User: How does this minibinder sit on its target, a VRR-NUC domain-containing protein?

Target: MAIKTEAGEQEAVIQFCEYSGIDVIHIVNEGKRSARYGAELKRLGMRKGFPDLFVPIAKNGYHGLFIELKRDITSKPTKEQLTWIAKLNNAGYYATVCYGADAAIREIKNYFKENR

Starting design: MSIITVLLRQLRRLRREMGISEDSPQYQEFKRDLEKLEALARANDDDDDDLDDEAIDLYMALMAEITEFIEERRRR

The predicted pose of the binder on its target:
Amino acid sequence: MAIKTEAGEQEAVIQFCEYSGIDVIHIVNEGKRSARYGAELKRLGMRKGFPDLFVPIAKNGYHGLFIELKRDITSKPTKEQLTWIAKLNNAGYYATVCYGADAAIREIKNYFKENR
Amino acid sequence: MSIITVLLRQLRRLRREMGISEDSPQYQEFKRDLEKLEALARANDDDDDDLDDEAIDLYMALMAEITEFIEERRRR
């Protein structure tokens, strides 16, 4: 049984999207860096807590889908992450937190279902 | 719309999509936690930036309950 990691779960989501012909973009906001380099990235527009995954396809009245992906329920989302989720929803995007690849894939499938 | 209100809307949508039985222990636990988060939303009526650790913990518990239901259903 493989040990679940956030990176492994994210890779599974990316592979699902590739198999399904769904465009998905990993928005890189994490990684070890010096304080000076971090400050430079902030000046260039990097924002703490912005969601990891973006599906740039409008559907069912939403402008696109954002997913903050967590390995599992032991990974507590930060206030910054939940604030971005709320801001994005208020701006007309579908944005949510997903615990694990299976939940994320379910949300992506639901996003593309036709509304009635 | 406040942060907590947006999160509550997402949780209610997920519950509806899951079709959890109102008689099940999973629904009763979910309902109890959801009511706590709703109470917090009412108590924090003036600032979207005031999301505290208690609200985050309740959100996590609710998402765990949904995730558990999904995993249980897949095994059947």
């Amino acid at each position: 049984m493989a040990i679940k990691t956030e990176a492994g779960e994210q890779e599974a989501v990316i592979q699902f999207c590739e198999y399904s012909g769904i465009d998905v973009i990993h928005i890189v906001n994490e990684g070890k860096r010096s304080a000076r380099y971090g400050a430079e990235l902030k000046r260039l527009g990097m924002r703490k807590g912005f969601p990891d995954l973006f599906v740039p396809i409008a559907k069912n009245g939403y402008h696109g889908l954002f997913i903050e992906l967590k390995r599992d329920i032991t990974s507590k989302p930060t206030k910054e992450q939940l604030t971005w989720i709320a801001k994005l929803n208020n701006a007309g995007y579908y944005a949510t937190v997903c615990y694990g690849a299976d939940a994320a894939i379910r949300e992506i499938k639901n996003y593309f279902k036709e509304n009635r | 719309m406040s942060i907590i209100t947006v999160l509550l809307r997402q949780l209610r949508r997920l519950r509806r999509e899951m079709g959890i039985s109102e008689d099940s222990p999973q629904y009763q636990e979910f309902k109890r936690d959801l009511e706590k988060l709703e109470a917090l939303a009412r108590a924090n009526d003036d600032d979207d930036d005031d999301l505290d650790d208690e609200a985050i913990d309740l959100y996590m518990a609710l998402m765990a309950e949904i995730t558990e239901f999904i995993e249980e259903r897949r095994r059947r």

Expert: All structures and binding effects here come from prediction, not laboratory testing. The binder's first helix rests Ile3, Val6 and Leu7 against a target helix carrying Leu82, Thr83 and Ala86, while Gln10, Arg13 and Glu17 make hydrogen bonds. Binder loop residues Asp49 and Leu51 meet target Lys79. The third helix lays Ile56, Met60 and Ala64 along the target loop spanning Ile73 to Pro77, with Tyr59 against target Leu82 and Met63 against target Tyr99.

User: Where does Glu17Asp stand relative to this parent sequence?

Expert: Level with it, as predicted. The shorter acid in the first helix loses the hydrogen bond to target Asn110, and neighboring contacts reshuffle. That bond appears dispensable.

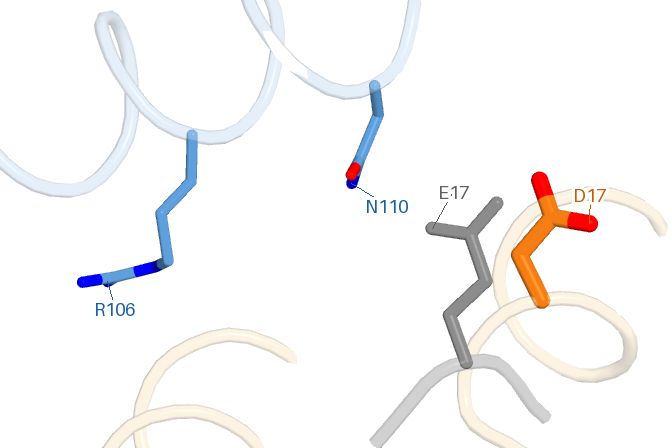
Glu17Asp near target Arg106 and Asn110, with the old side chain gray, the new one orange and target residues blue. In every panel, a dashed line is a polar contact in that particular model; the text goes by what most predictions agree on, which may be fewer bonds.

User: Does Asp49Thr make a better or a worse binder?

Expert: Neither; predicted binding stays comparable. This loop position loses its backbone hydrogen bond with target Lys79, and the salt bridge from binder Arg74 to target Asp102 also goes, at no evident cost.

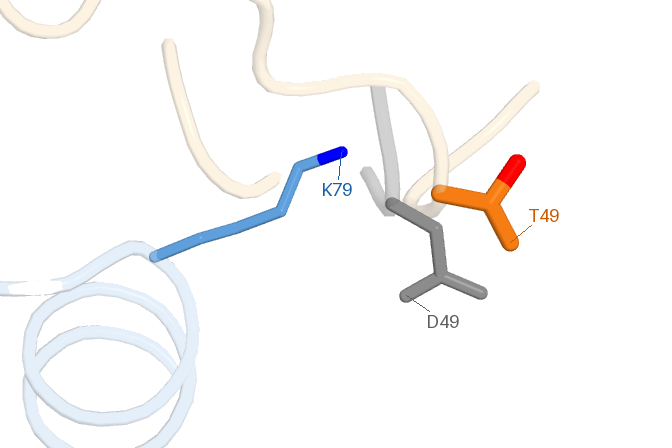
Asp49Thr beside target Lys79.

User: Is Asp48Ser predicted to strengthen or weaken binding?

Expert: Predicted binding stays about the same. Neither side chain at this loop position holds a steady target contact, which probably explains why the charge can go.

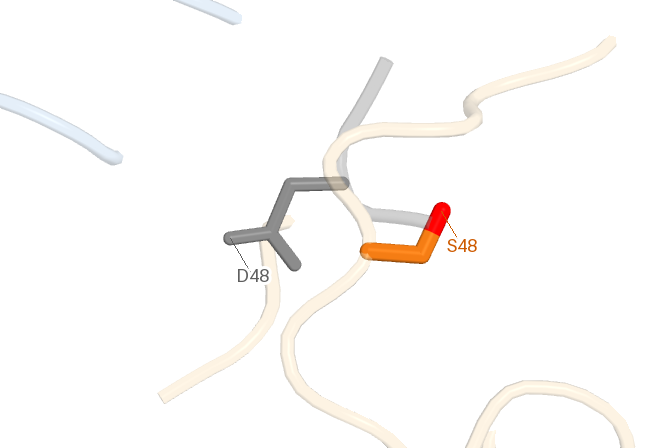
Asp48Ser, with no target residue close enough to draw.

User: How does Glu17Tyr compare with the parent sequence?

Expert: They are level in the prediction. Tyrosine keeps the hydrogen bond to target Asn110 and adds packing against it, yet brings no gain. The parent sequence remains the starting design.

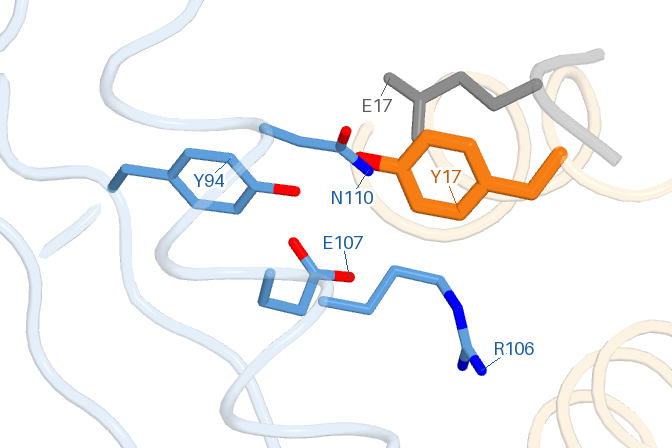
Glu17Tyr with target Tyr94, Arg106, Glu107 and Asn110.

User: Is the Arg74Glu mutant a better or a worse binder?

Expert: A better one, by prediction, and it becomes the parent sequence. Reversing this charge late in the third helix removes the salt bridge with target Asp102, and glutamate finds no steady partner here. Binder Asp49 gains a salt bridge with target Lys79, while some first-helix contacts fade. An acid may suit this lysine- and arginine-bearing surface, but the local contacts do not explain the gain.

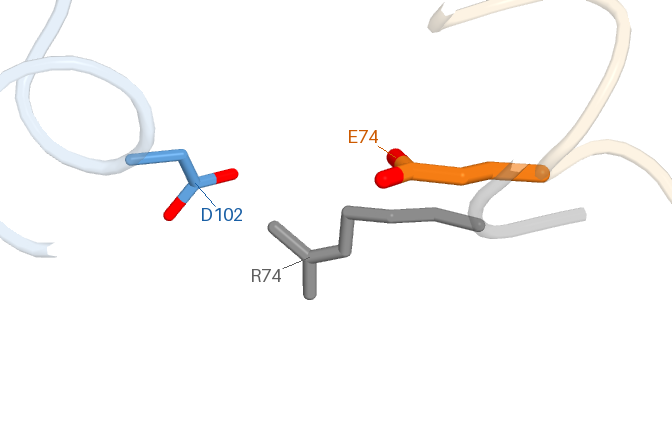
Arg74Glu near target Asp102.

User: Does Met18Tyr strengthen or weaken binding?

Expert: It is predicted to weaken it greatly, leaving no reliable bound arrangement. Met18, in the first helix, has no steady target contact to lose. The bulky ring might disturb the binder's own packing, though that is conjecture.

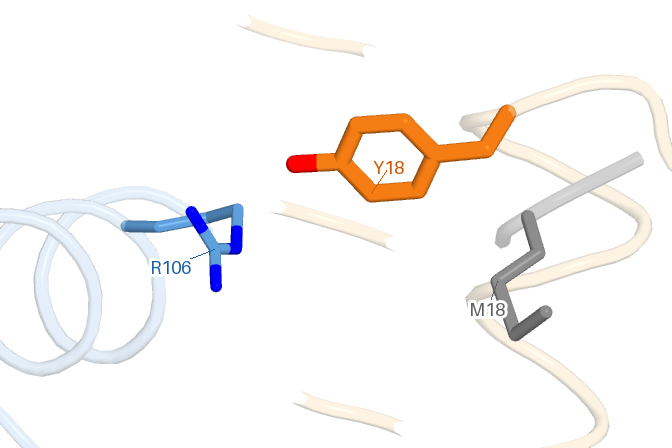
Met18Tyr laid onto the parent's pose, near target Arg106.

User: Where does Tyr59Phe stand?

Expert: Behind the parent sequence in predicted binding. In the current parent, this third-helix tyrosine packs against target Tyr99 and hydrogen-bonds to it. Phenylalanine, lacking the hydroxyl, settles against target Pro77 and Leu82, and the binder shifts. The first helix gains contacts, but salt bridges to target Lys76 and Lys79 break. The hydroxyl may help hold the binder in position.

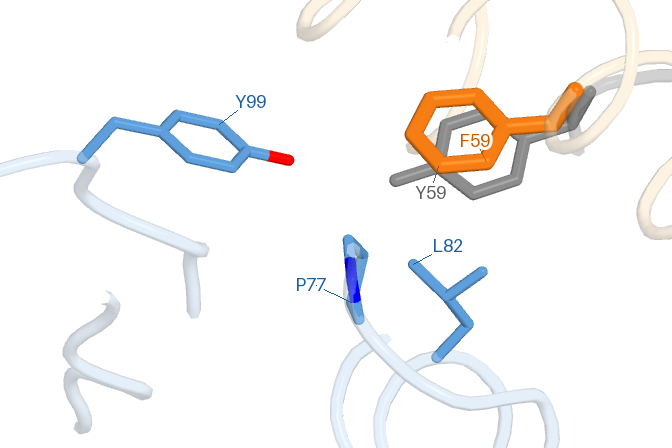
Tyr59Phe with target Pro77, Leu82 and Tyr99, the old binder laid onto the new pose.

User: Does Met60Trp give a better or a worse binder?

Expert: A far better predicted binder, so this replacement joins Arg74Glu in the parent sequence. Methionine lies against target Ile73, Lys76, Pro77 and Tyr99. Tryptophan covers Thr74 through Pro77 as well as Tyr99, and hydrogen-bonds to the Ile73 backbone, while binder Thr67 now meets Ile73. A flat ring with an NH donor seems well suited to a loop offering both packing surface and an accessible backbone.

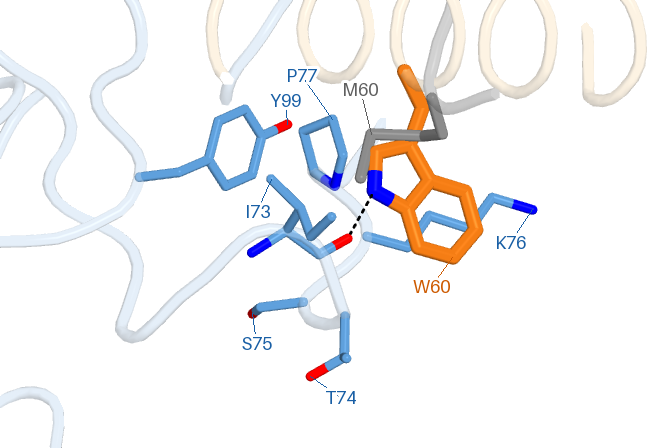
Met60Trp with target Ile73, Thr74, Ser75, Lys76, Pro77 and Tyr99.

User: Should Gln10Lys strengthen or weaken binding?

Expert: It is predicted to weaken it sharply, and no dependable pose emerges. In the current parent, this first-helix glutamine hydrogen-bonds to target Thr96 and the backbone of Ala95, on a strand. An amide can both donate and accept hydrogen bonds, whereas lysine only donates and brings a charge that may be hard to accommodate here.

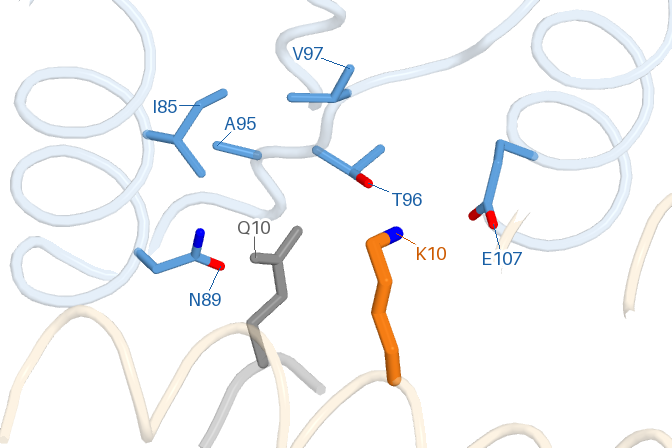
Gln10Lys laid onto the parent's pose, with target Ile85, Asn89, Ala95, Thr96, Val97 and Glu107.

User: Is Glu17His ahead of or behind the parent sequence?

Expert: The prediction puts them level. Binder Glu17 now sits near the like charge of target Glu107. Histidine removes that pairing but makes no steady contact, so any repulsion seems unimportant.

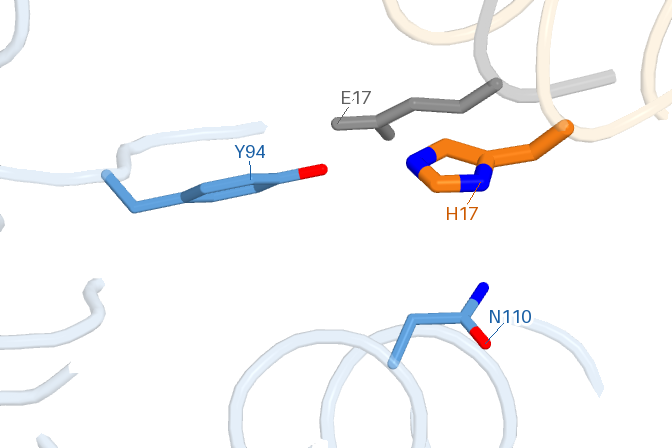
Glu17His near target Tyr94 and Asn110.

User: Is Trp60His a better or a worse binder?

Expert: Neither; it is predicted to be comparable. Histidine keeps the hydrogen bond to the target's Ile73 backbone and the packing against Lys76, Pro77 and Tyr99. It gives up target Thr74 and Ser75, and binder Thr67 leaves Ile73. This suggests that a ring with a donor matters more than sheer size. The parent keeps tryptophan.

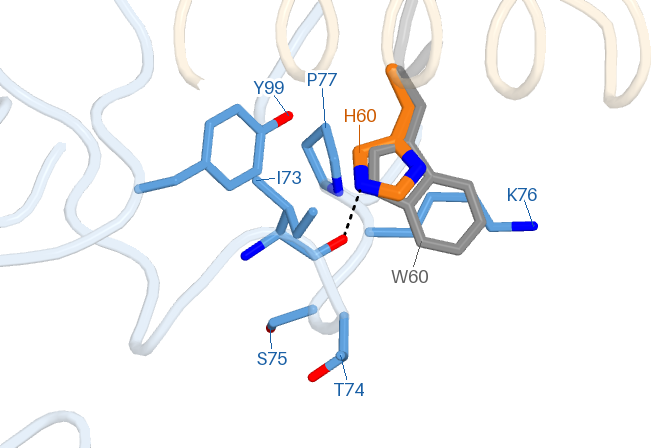
Trp60His with target Ile73, Thr74, Ser75, Lys76, Pro77 and Tyr99.

User: Does Phe69Trp strengthen or weaken binding?

Expert: Predicted binding is about unchanged. Neither ring at this third-helix position steadily touches the target, so the added bulk apparently has nothing there to grip.

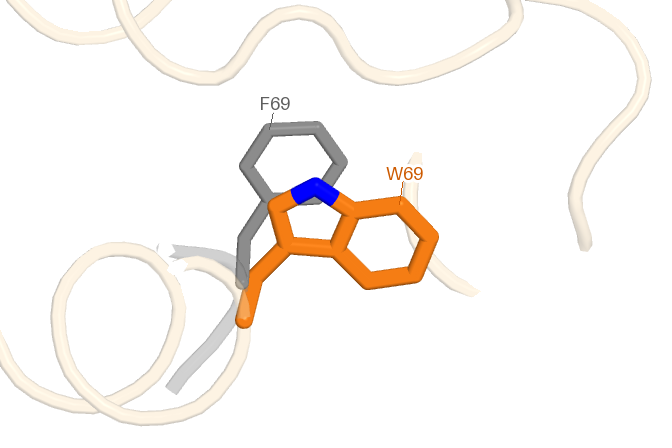
Phe69Trp, with no target residue close enough to draw.

User: Where does Met63Tyr fall relative to the parent sequence?

Expert: Far behind in the prediction, with no trustworthy placement on the target. Met63 packs against target Tyr99 from the third helix. A flexible methionine can adapt to a space that may be too tight for a rigid ring.

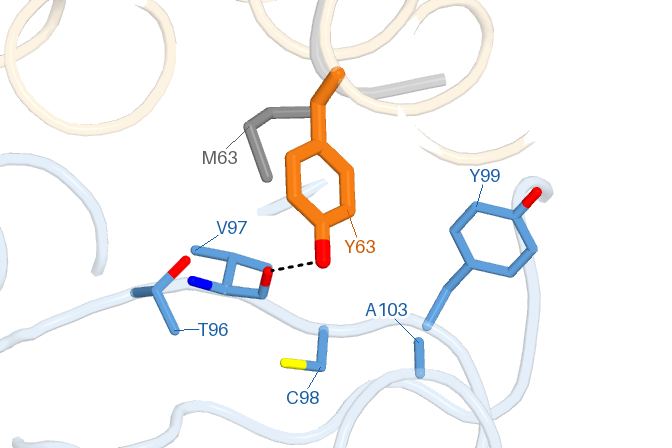
Met63Tyr with target Thr96, Val97, Cys98, Tyr99 and Ala103.

User: Does Tyr59Leu make a better or a worse binder?

Expert: A far worse one, as modelled. Tyrosine now rests against target Leu82, which leucine only grazes, and binder Ile3 loses target Thr83. Hydrophobicity alone seems insufficient here without the reach of an aromatic ring.

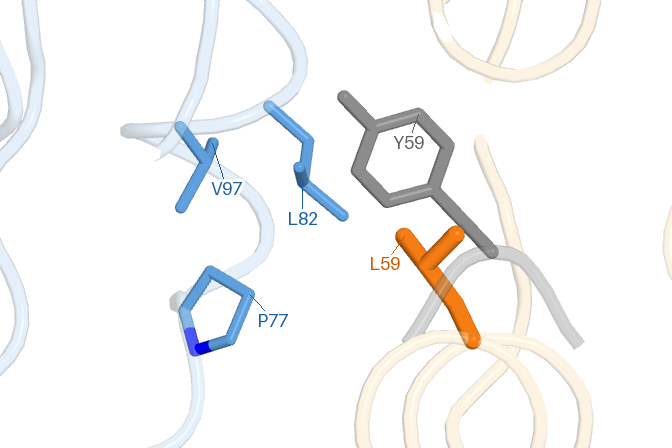
Tyr59Leu with target Pro77, Leu82 and Val97.

User: Is Ala64Ser expected to strengthen or weaken binding?

Expert: It is predicted to weaken it severely, and the binder finds no convincing pose. Ala64 presses its methyl group against target Ile73. Serine probably puts a hydroxyl against that nonpolar side chain without a hydrogen-bond partner, and it also favors helices less.

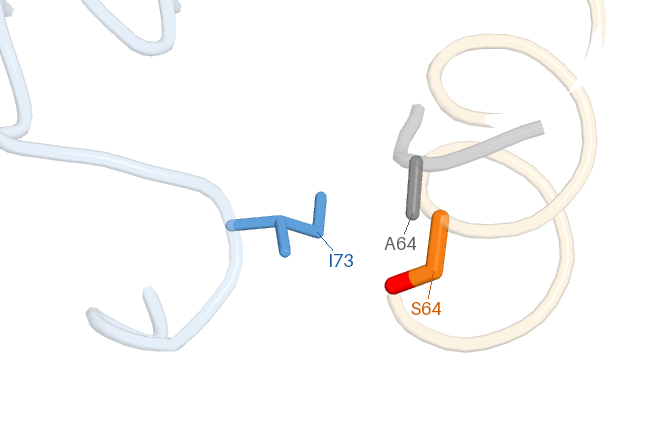
Ala64Ser beside target Ile73.

User: How does Leu14Lys stand against the parent sequence?

Expert: Ahead in predicted binding, and it is carried forward. This first-helix leucine only brushes target Tyr94 and Glu107. Lysine forms a hydrogen bond with target Thr96 and a salt bridge with Glu107, so its long, positive side chain appears to reach polar partners that leucine cannot use.

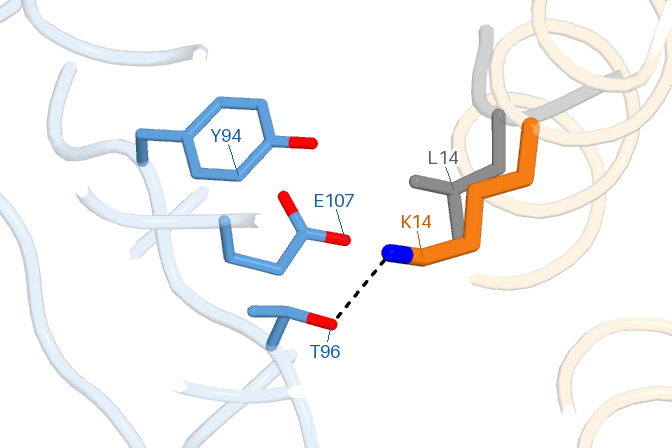
Leu14Lys with target Tyr94, Thr96 and Glu107.

User: Is Ile3Val a better or a worse binder?

Expert: Neither; the prediction is comparable. The smaller side chain, early in the first helix, keeps target Ala86 but loses Thr83, a contact that seems expendable.

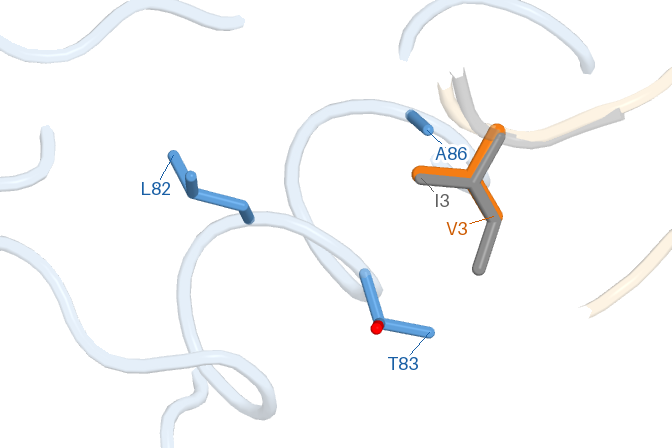
Ile3Val with target Leu82, Thr83 and Ala86.

User: Does Met1Pro strengthen or weaken binding?

Expert: Predicted binding stays much the same. The terminal methionine has no steady contact in this parent. Proline rests against target Asn90, but a touch at the chain's end apparently adds little.

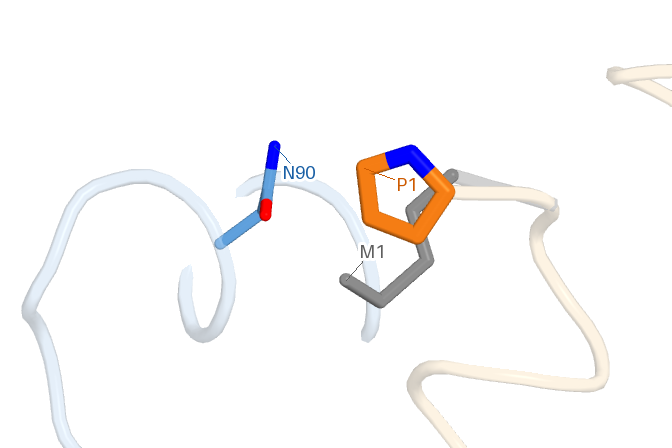
Met1Pro beside target Asn90.

User: With Trp60 and Lys14 in the parent sequence, where does Tyr59Phe stand?

Expert: Behind again in the prediction. Both rings pack against target Leu82, and the mutant even gains first-helix contacts with target Asn89, Asn90 and Thr96. Tyrosine shows no steady hydrogen bond to the target in this parent, so the contacts leave the hydroxyl's advantage unexplained.

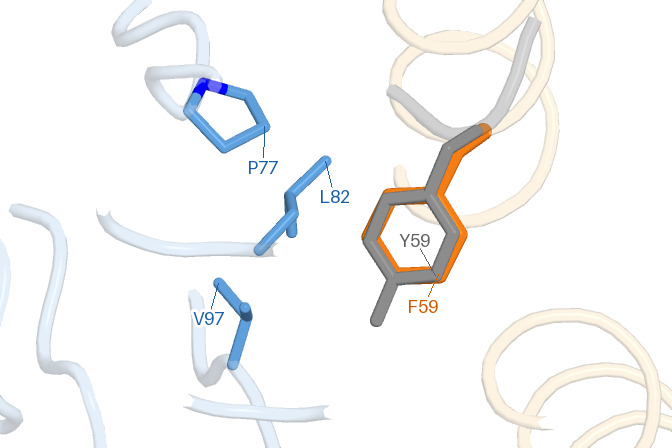
Tyr59Phe with target Pro77, Leu82 and Val97.

User: Which design comes out best overall?

Expert: Leu14Lys + Met60Trp + Arg74Glu, predicted to bind far better than the starting design, with a confidently modelled interface. In this complex, binder Glu74 does have a partner, forming a salt bridge with target Arg106.

Final design: MSIITVLLRQLRRKRREMGISEDSPQYQEFKRDLEKLEALARANDDDDDDLDDEAIDLYWALMAEITEFIEERERR

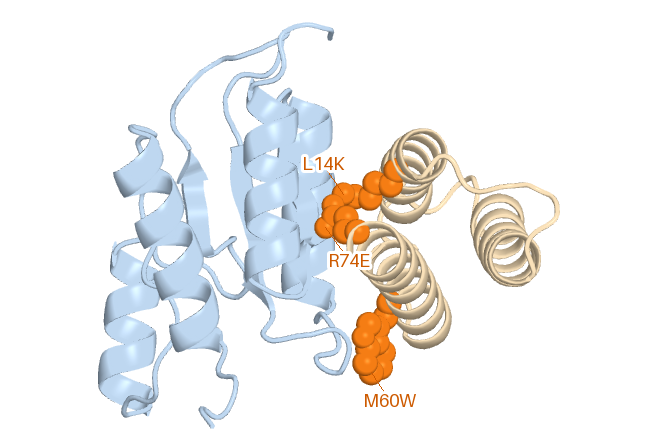
The final complex, with the target pale blue, the binder pale orange and side chains that differ from the start as orange spheres.

User: What does this target want from a binder?

Expert: The predictions favor a third helix fitted closely to the target's Ile73 to Pro77 loop and to nearby Leu82 and Tyr99. That means a ring with a hydrogen-bond donor at binder position 60, either tryptophan or histidine, flanked by tyrosine at 59, flexible methionine at 63 and small, nonpolar alanine at 64.

On the first helix, they favor glutamine at 10, facing the target's Ala95 backbone, and lysine at 14, reaching target Thr96 and Glu107. Glutamate is preferred to arginine at 74. Binder Asp57 pairs with target Lys76, and Leu7, Leu51 and Ile56 cover target Leu82, though those positions are untested. Binder positions 1, 3, 17, 48, 49 and 69 tolerate the replacements tried, without gain.

The predictions argue against lysine at 10, tyrosine at 18 or 63, serine at 64, and trading the tyrosine at 59 for phenylalanine or leucine.